# Changing a minibinder against a DUF3892 domain

The target, a DUF3892 domain-containing protein from Nannocystaceae: MPTSTLIVTRIKRNSNSSISHLSGGSGSTAWEHSSLDAKRFIERGTHHYRVRTANGPCVEVVNLTNGGWYLRSQPDSSKDNNLEDLPEY

The starting binder, 64 residues long: MTREEFDALAKKPISFSDLPADARRILEAAGLHPTDGWNRSDRRMAIKILAAHDPSFVEILKKL

The two are predicted to dock like this:
């Protein structure tokens, strides 16, 4: 199946400030994925998520020793295209 | 710590190498090992891990 590339323009957070959802698009192209689904889709190789623009940094998964995990945008030494800076909904 | 305090602390441009040695060991043991770069998401998670381990790290990080 072809890999889907989604442009992330907004984030939702939990009460503990962790990212709970990613979303983007507008109208008929609007989409929303939980951070857990995004993790699974990234690890499966079925989805790529890019921050803010089609040329933005990719979102990647960091897995922790205790089984925890978080999403981050790939380091971008020249830009503040950080996943955490996206508008919250 | 308040969400505002947390967000402000996470925005400080503290690198992994700026951290005290004991903080670095705690983060490495937790699996947070940013060898290819260290960004705001990494700092946010690091703050949570360190504060859960020992709340006094919050004050240490504020002073860096």
């Amino acid at each position: 199946m072809p890999t889907s590339t989604l442009i992330v323009t907004r984030i939702k957070r939990n009460s503990n400030s962790s990212i709970s959802h990613l979303s983007g698009g507008s109208g008929s192209t609007a989409w929303e994925h939980s951070s857990l689904d995004a993790k699974r889709f990234i690890e499966r190789g079925t989805h790529h998520y890019r921050v803010r623009t089609a040329n933005g940094p990719c979102v990647e998964v960091v897995n922790l020793t205790n089984g925890g995990w978080y999403l981050r945008s790939q380091p971008d030494s020249s830009k503040d295209n950080n996943l955490e800076d996206l508008p919250e909904y | 710590m308040t969400r505002e305090e947390f967000d402000a602390l996470a925005k400080k441009p503290i690198s992994f190498s700026d951290l005290p040695a004991d903080a670095r060991r705690i983060l490495e043991a937790a699996g947070l090992h940013p060898t290819d770069g260290w960004n705001r998401s990494d700092r946010r998670m690091a703050i949570k891990i360190l504060a859960a381990h020992d709340p006094s790290f919050v004050e240490i990080l504020k002073k860096l």

On the target, the site spans strands bearing Arg13, Leu64, Tyr70 and Arg72, loops bearing Asn16, Ser17 and Thr65, and a helix bearing Glu84. None of these binders has been made or assayed, so all structures and outcomes are computed.

Every change is in the binder, and each mutant is compared with the baseline, the best design so far.

## Alanine 30 to glutamine, arginine 40 to histidine, aspartate 42 to arginine

Does this mutant retain less affinity than the baseline?

Result: Yes, far less is predicted. No reliable pose emerges. In the baseline, Ala30 in helix 2 hydrogen-bonds to target Thr65, while Arg40 and Asp42 in helix 3 form salt bridges with target Asp85 and Arg72. Putting arginine opposite Arg72 plausibly turns attraction into repulsion.

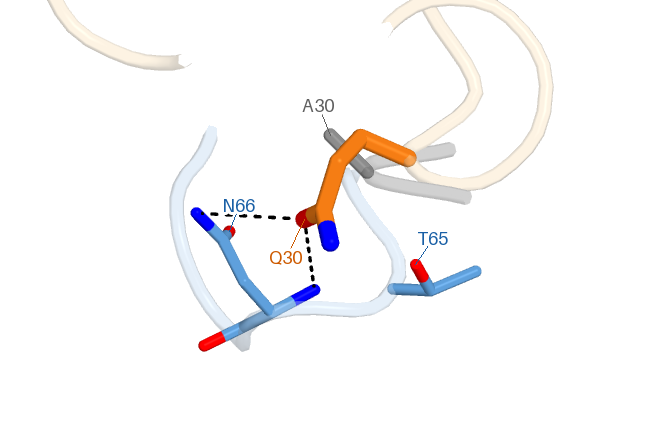
Alanine 30 to glutamine near target Thr65 and Asn66, with the old side chain gray, the new orange and the target blue. Throughout, dashed lines are the polar contacts of just the one model drawn; the description keeps to bonds found in a majority of the models.

## Asparagine 39 to glutamine, methionine 45 to tryptophan, lysine 48 to histidine

Would you call this a gain or a loss for binding?

Result: A predicted loss. Loop residue 39 keeps its hydrogen bond to target Ser73, and Trp45 in helix 3 still covers target Leu64 and Tyr70. Further along that helix, the shorter His48 drops lysine's hydrogen bonds to target Asn16 and Ser18, a likely cost.

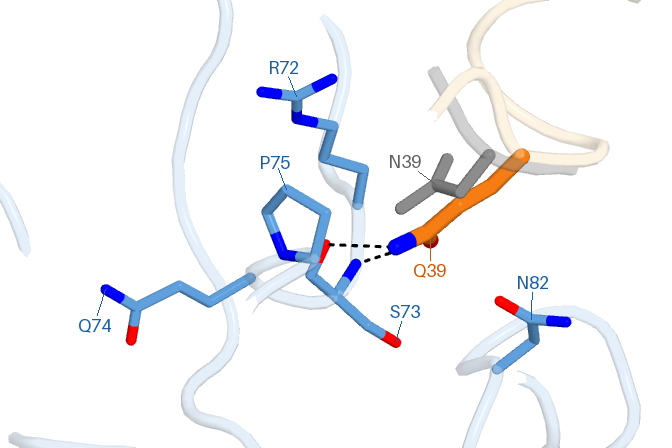
Asparagine 39 to glutamine near target Ser73 and Asn82.

## Leucine 32 to asparagine, glycine 37 to tryptophan, aspartate 42 to glutamine

Is binding gained or reduced?

Result: Greatly reduced in the model, with no dependable pose. Loop residues 32 and 37 originally only graze the target. Neutral glutamine cannot reproduce Asp42's salt bridge to target Arg72, though bulky tryptophan could also distort the loop.

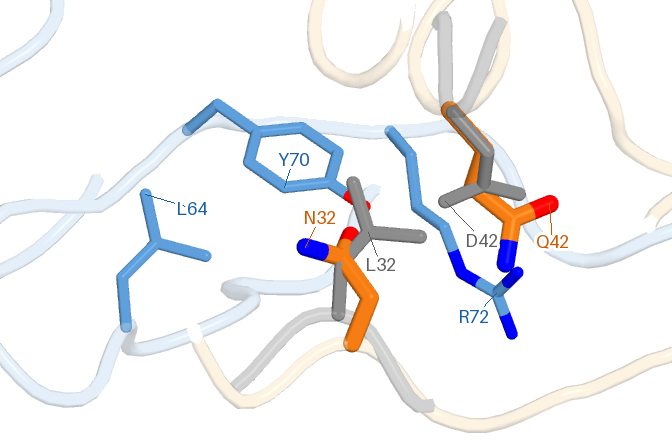
Aspartate 42 to glutamine and leucine 32 to asparagine, overlaid on the earlier pose near target Leu64, Tyr70 and Arg72.

## Arginine 44 to alanine

Is there any binding benefit?

Result: None; it is a predicted liability. Arg44, in helix 3, hydrogen-bonds to target Ser17's backbone and pairs with target Glu84, despite lying near the target's positive Arg13. Alanine reaches none of them, apparently sacrificing more than relieving that repulsion returns.

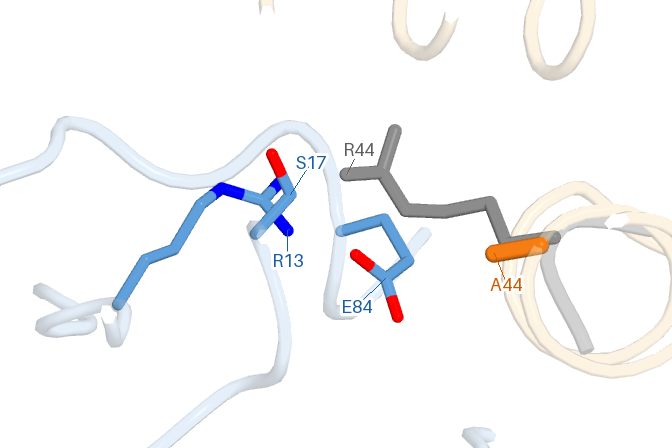
Arginine 44 to alanine near target Arg13, Ser17 and Glu84.

## Leucine 32 to isoleucine, arginine 44 to methionine

Might this mutant bind more poorly?

Result: No, it is expected to bind better, and becomes the baseline. Ile32, like leucine, only brushes target Leu64 and Tyr70. Met44 rests against target Ser17 and Glu84, perhaps supplying reach without a charge beside target Arg13. Binder Asp7 also gains a hydrogen bond to Ser17.

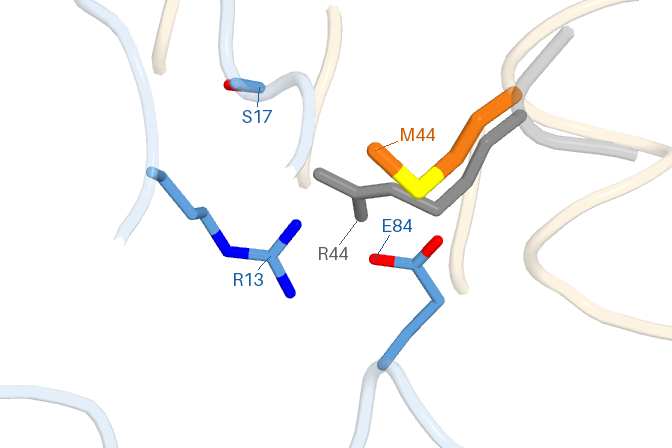
Arginine 44 to methionine near target Arg13, Ser17 and Glu84.

## Alanine 30 to histidine, methionine 44 to arginine

Does this pair leave less affinity?

Result: Yes, less is predicted. His30 keeps the backbone-to-backbone hydrogen bond with target Thr65 but loses alanine's other bond there. Arg44 recovers its salt bridge with target Glu84, along with its proximity to target Arg13. Either change could be responsible.

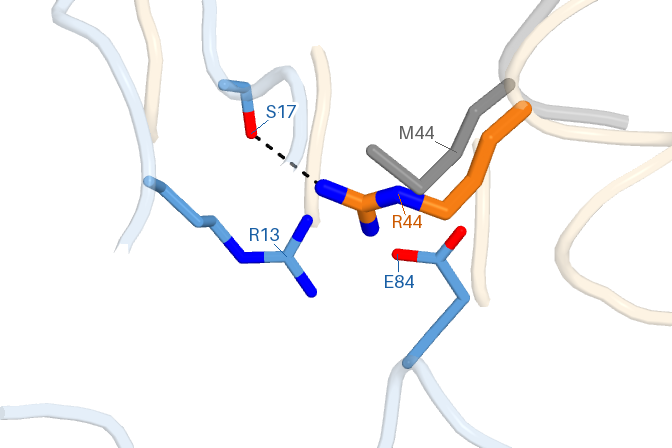
Methionine 44 to arginine near target Arg13, Ser17 and Glu84.

## Phenylalanine 6 to methionine, aspartate 7 to methionine, alanine 30 to histidine

Is this a gain or a loss, in your view?

Result: A computed loss. In helix 1, Met6 scarcely meets target Ser17, where phenylalanine lay snugly, and Met7 trades a hydrogen bond to Ser17 for contact with target Arg13. His30 again loosens the link to target Thr65. These losses may add up.

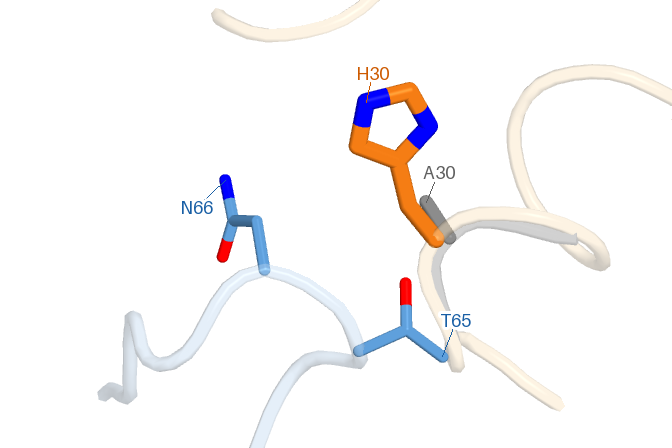
Alanine 30 to histidine near target Thr65 and Asn66.

## Histidine 33 to proline

Does binding rise or fall?

Result: Neither; predicted binding is about unchanged, and the baseline stays. Proline settles against target Val62 from a loop position where histidine made no lasting contact. The added nonpolar contact brings no evident advantage.

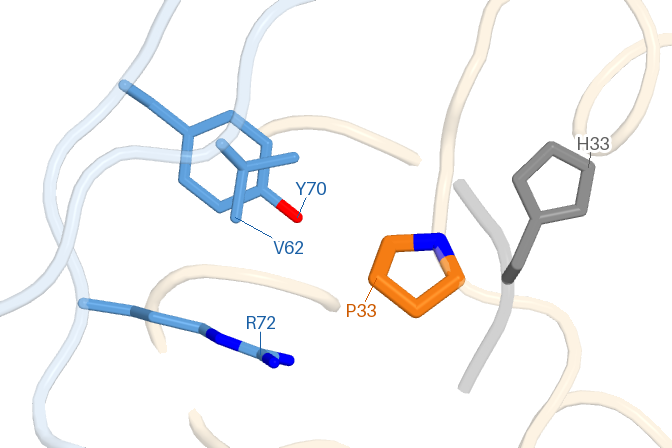
Histidine 33 to proline near target Val62, Tyr70 and Arg72.

## Phenylalanine 6 to methionine, asparagine 39 to glutamine, methionine 44 to arginine

Do these changes benefit binding?

Result: No, they are a predicted liability. Met6 keeps contact with target Ser17, Gln39 adds hydrogen bonding to target Ser73, and Arg44 pairs with target Glu84. Arg44 also nears target Arg13, but the contacts do not clearly explain the decline.

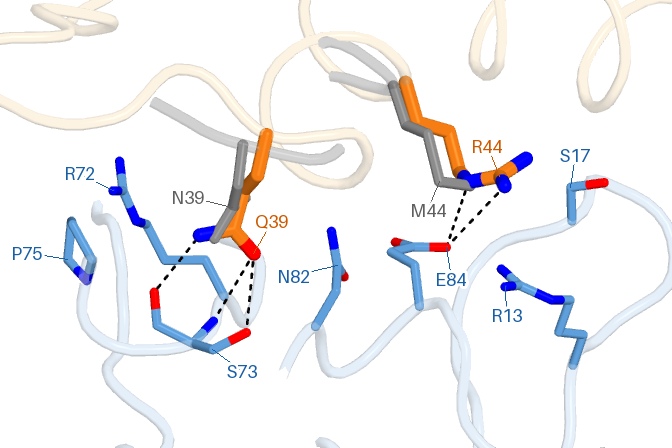
Methionine 44 to arginine and asparagine 39 to glutamine near target Arg13, Ser17, Ser73 and Glu84.

## Aspartate 42 to alanine, methionine 45 to leucine

Should we expect poorer binding?

Result: Yes, far poorer binding is expected, and no trustworthy pose is found. Alanine can neither hydrogen-bond to target Tyr70 nor pair with target Arg72 as Asp42 does. Branched leucine may also fit target Leu64 and Tyr70 less well than flexible methionine.

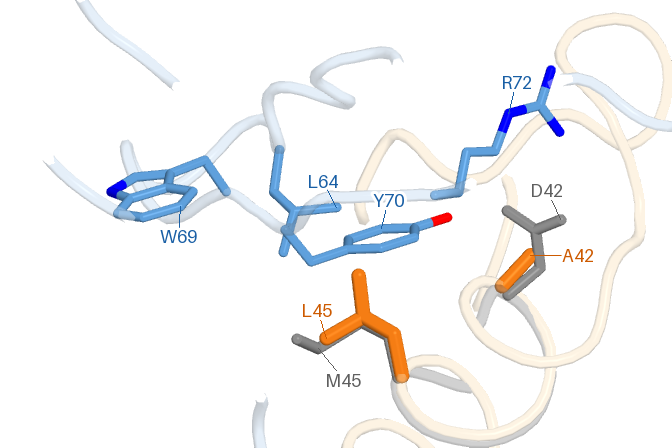
Methionine 45 to leucine and aspartate 42 to alanine, overlaid on the earlier pose near target Leu64, Tyr70 and Arg72.

## Alanine 30 to leucine, glycine 37 to arginine

Does this mutant hold less affinity?

Result: Yes, it holds less in the model. Leu30 reaches target Asn66 but gives up some hydrogen bonding to target Thr65. Arg37 loses the backbone hydrogen bond Gly37 makes to target Arg72 in this baseline, perhaps because the loop needs glycine's flexibility.

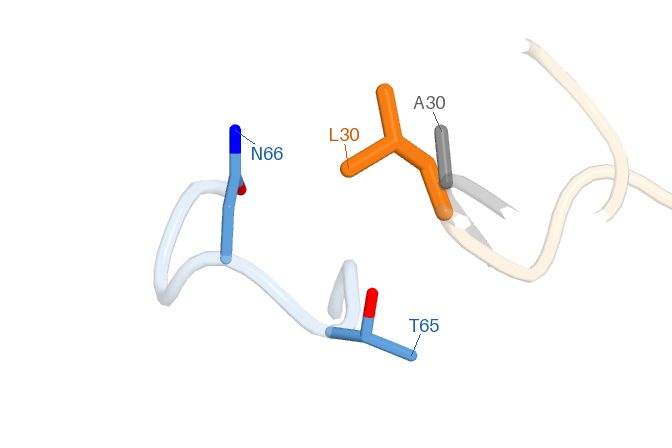
Alanine 30 to leucine near target Thr65 and Asn66.

## Phenylalanine 6 to histidine, arginine 40 to glutamate, serine 41 to threonine

Would you judge this a gain or a loss?

Result: A large predicted loss. His6 leaves target Ser17. Glu40 replaces a salt bridge to target Asp85 with like charges side by side, and Thr41, in helix 3, loses serine's hydrogen bond to target Glu84. This acidic patch probably disfavors another carboxylate.

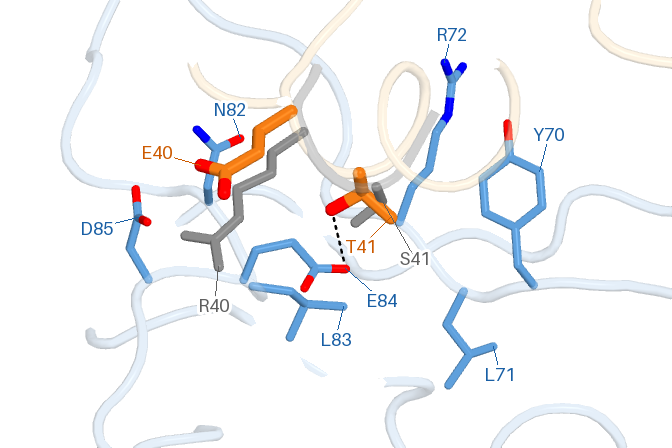
Serine 41 to threonine and arginine 40 to glutamate near target Tyr70, Glu84 and Asp85.

## Lysine 48 to methionine

Is binding strengthened or weakened?

Result: Predicted binding is greatly weakened. Lys48 hydrogen-bonds to the backbone of target Asn16, which methionine only skims. The side chains are similar in length, so the charged amino tip seems to be what matters.

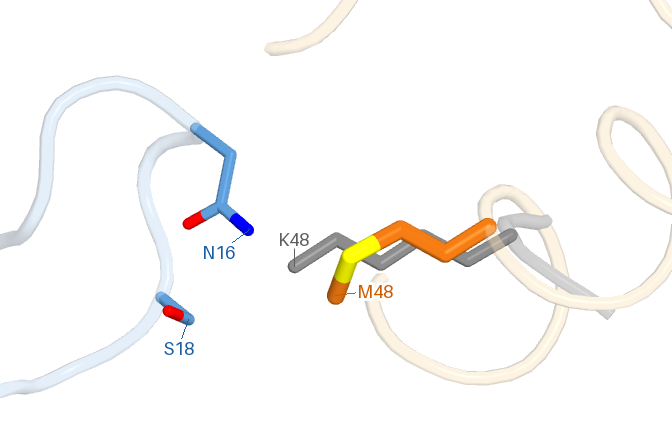
Lysine 48 to methionine near target Asn16 and Ser18.

## Arginine 40 to alanine, methionine 44 to arginine, leucine 61 to isoleucine

Does any binding benefit follow?

Result: Yes, a predicted benefit, making this the baseline. Ala40 still touches target Glu84, shedding both the salt bridge to target Asp85 and a positive charge near target Arg13. Arg44 bonds to target Ser17 and Glu84, while position 61, in helix 4, stays off the interface. Arg44 may do better without Arg40 nearby, but no mutant isolates this.

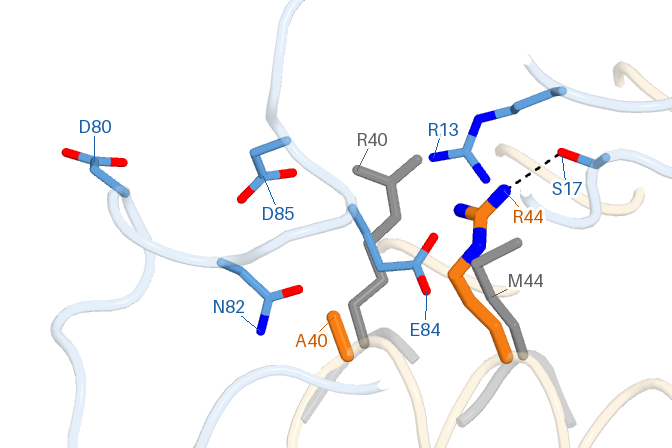
Methionine 44 to arginine and arginine 40 to alanine near target Arg13, Ser17, Glu84 and Asp85.

## Aspartate 7 to methionine, alanine 30 to histidine, asparagine 39 to glutamine

Might binding be poorer here?

Result: Yes, much poorer binding is expected. Met7 touches target Ser17 without aspartate's hydrogen bond, and His30 loses some bonding to target Thr65. Gln39 adds contact with target Arg72 and Ser73, but binder Arg3 loses its salt bridge to target Glu88. The lost polar contacts may outweigh that addition.

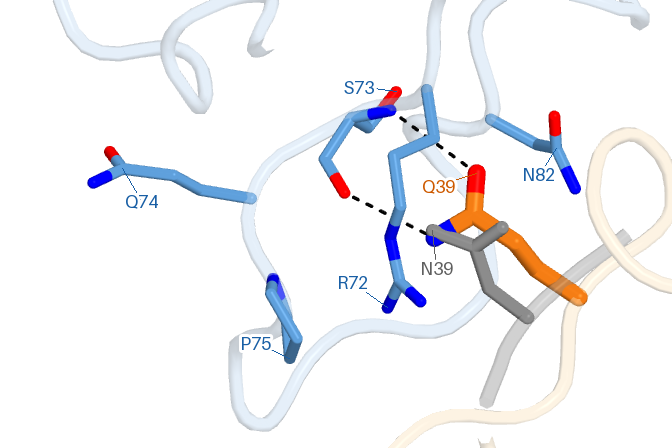
Asparagine 39 to glutamine near target Arg72 and Ser73.

## Asparagine 39 to glutamine, lysine 48 to methionine

Does this mutant keep less affinity?

Result: Yes, far less by prediction. Gln39 again leans on target Arg72 and Ser73, while Met48 forfeits hydrogen bonds to target Asn16 and Ser18. The earlier change at 48 alone points to lysine's removal as the main cause.

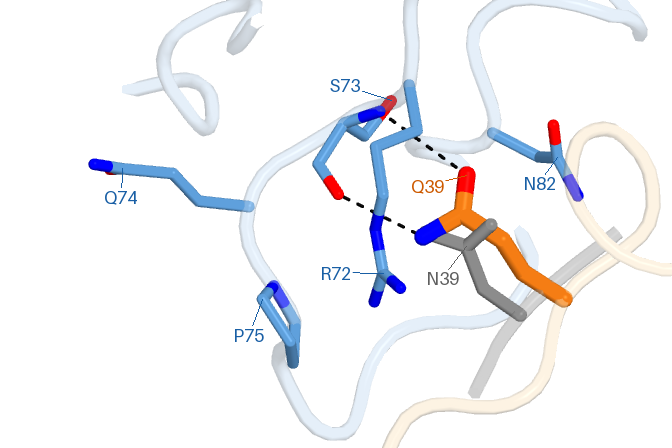
Asparagine 39 to glutamine near target Arg72, Ser73 and Asn82.

## Histidine 33 to proline

On the present baseline, is this a gain or a loss?

Result: A modelled loss. Proline again meets target Val62, but binder Asp36 now loses a backbone hydrogen bond to target Arg72. The rigid ring may constrain the loop, at a cost that depends on the surrounding sequence.

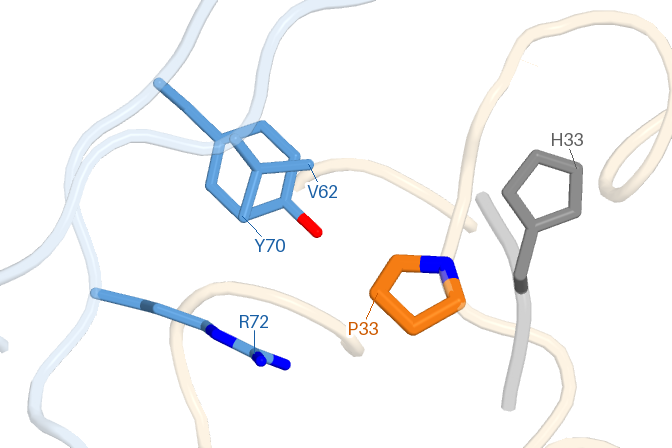
Histidine 33 to proline near target Val62, Tyr70 and Arg72.

## Proline 34 to glutamate

Is binding gained or reduced?

Result: Gained, by prediction, and the change is kept. Neither side chain steadily contacts the target, but nearby Ile32 now nestles against target Leu64. Removing proline may let the loop settle, an indirect effect the contacts cannot confirm.

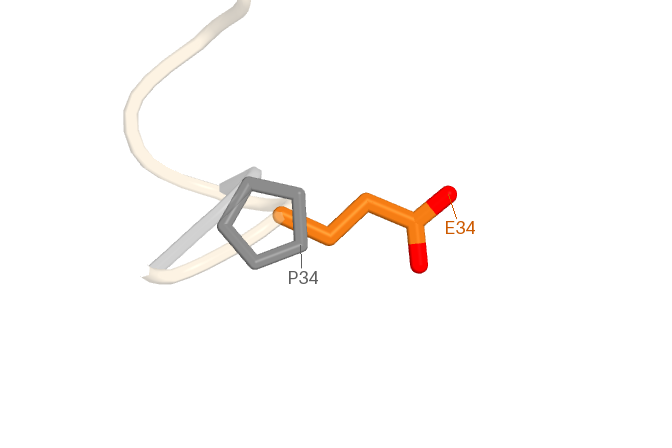
Proline 34 to glutamate, with no target residue close enough to draw.

## What the target wants

The best design carries Ile32, Glu34, Ala40 and Ile61, with Arg44 restored, and is predicted to bind far better than the start: MTREEFDALAKKPISFSDLPADARRILEAAGIHETDGWNASDRRMAIKILAAHDPSFVEIIKKL

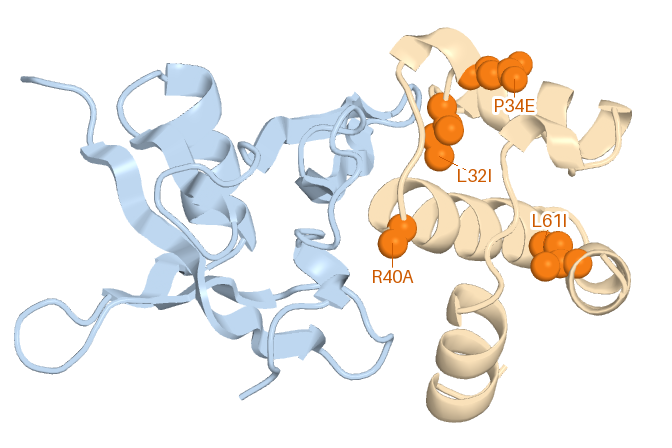
The final complex, target pale blue and binder pale orange, with side chains that differ from the start as orange spheres.

The predictions favor an interface built on helix 3. Position 48 needs lysine's amino group for target Asn16 and Ser18, and position 44 a long side chain, arginine or methionine, spanning target Ser17 and Glu84. Asp42 suits target Tyr70 and Arg72: every mutant replacing it loses a reliable pose, although each carries other changes too.

Around these, the predictions favor Ser41 hydrogen-bonding to target Glu84, nonpolar Met45 and Ile32 over target Leu64 and Tyr70, small Ala30 beside target Thr65, and Phe6 and Asp7 at target Ser17. On the less direct evidence of combined changes, they disfavor glutamate at 40, glutamine at 39 and bulk at 30 or 37. Proline is also better avoided at 33 and 34 of this design's loop.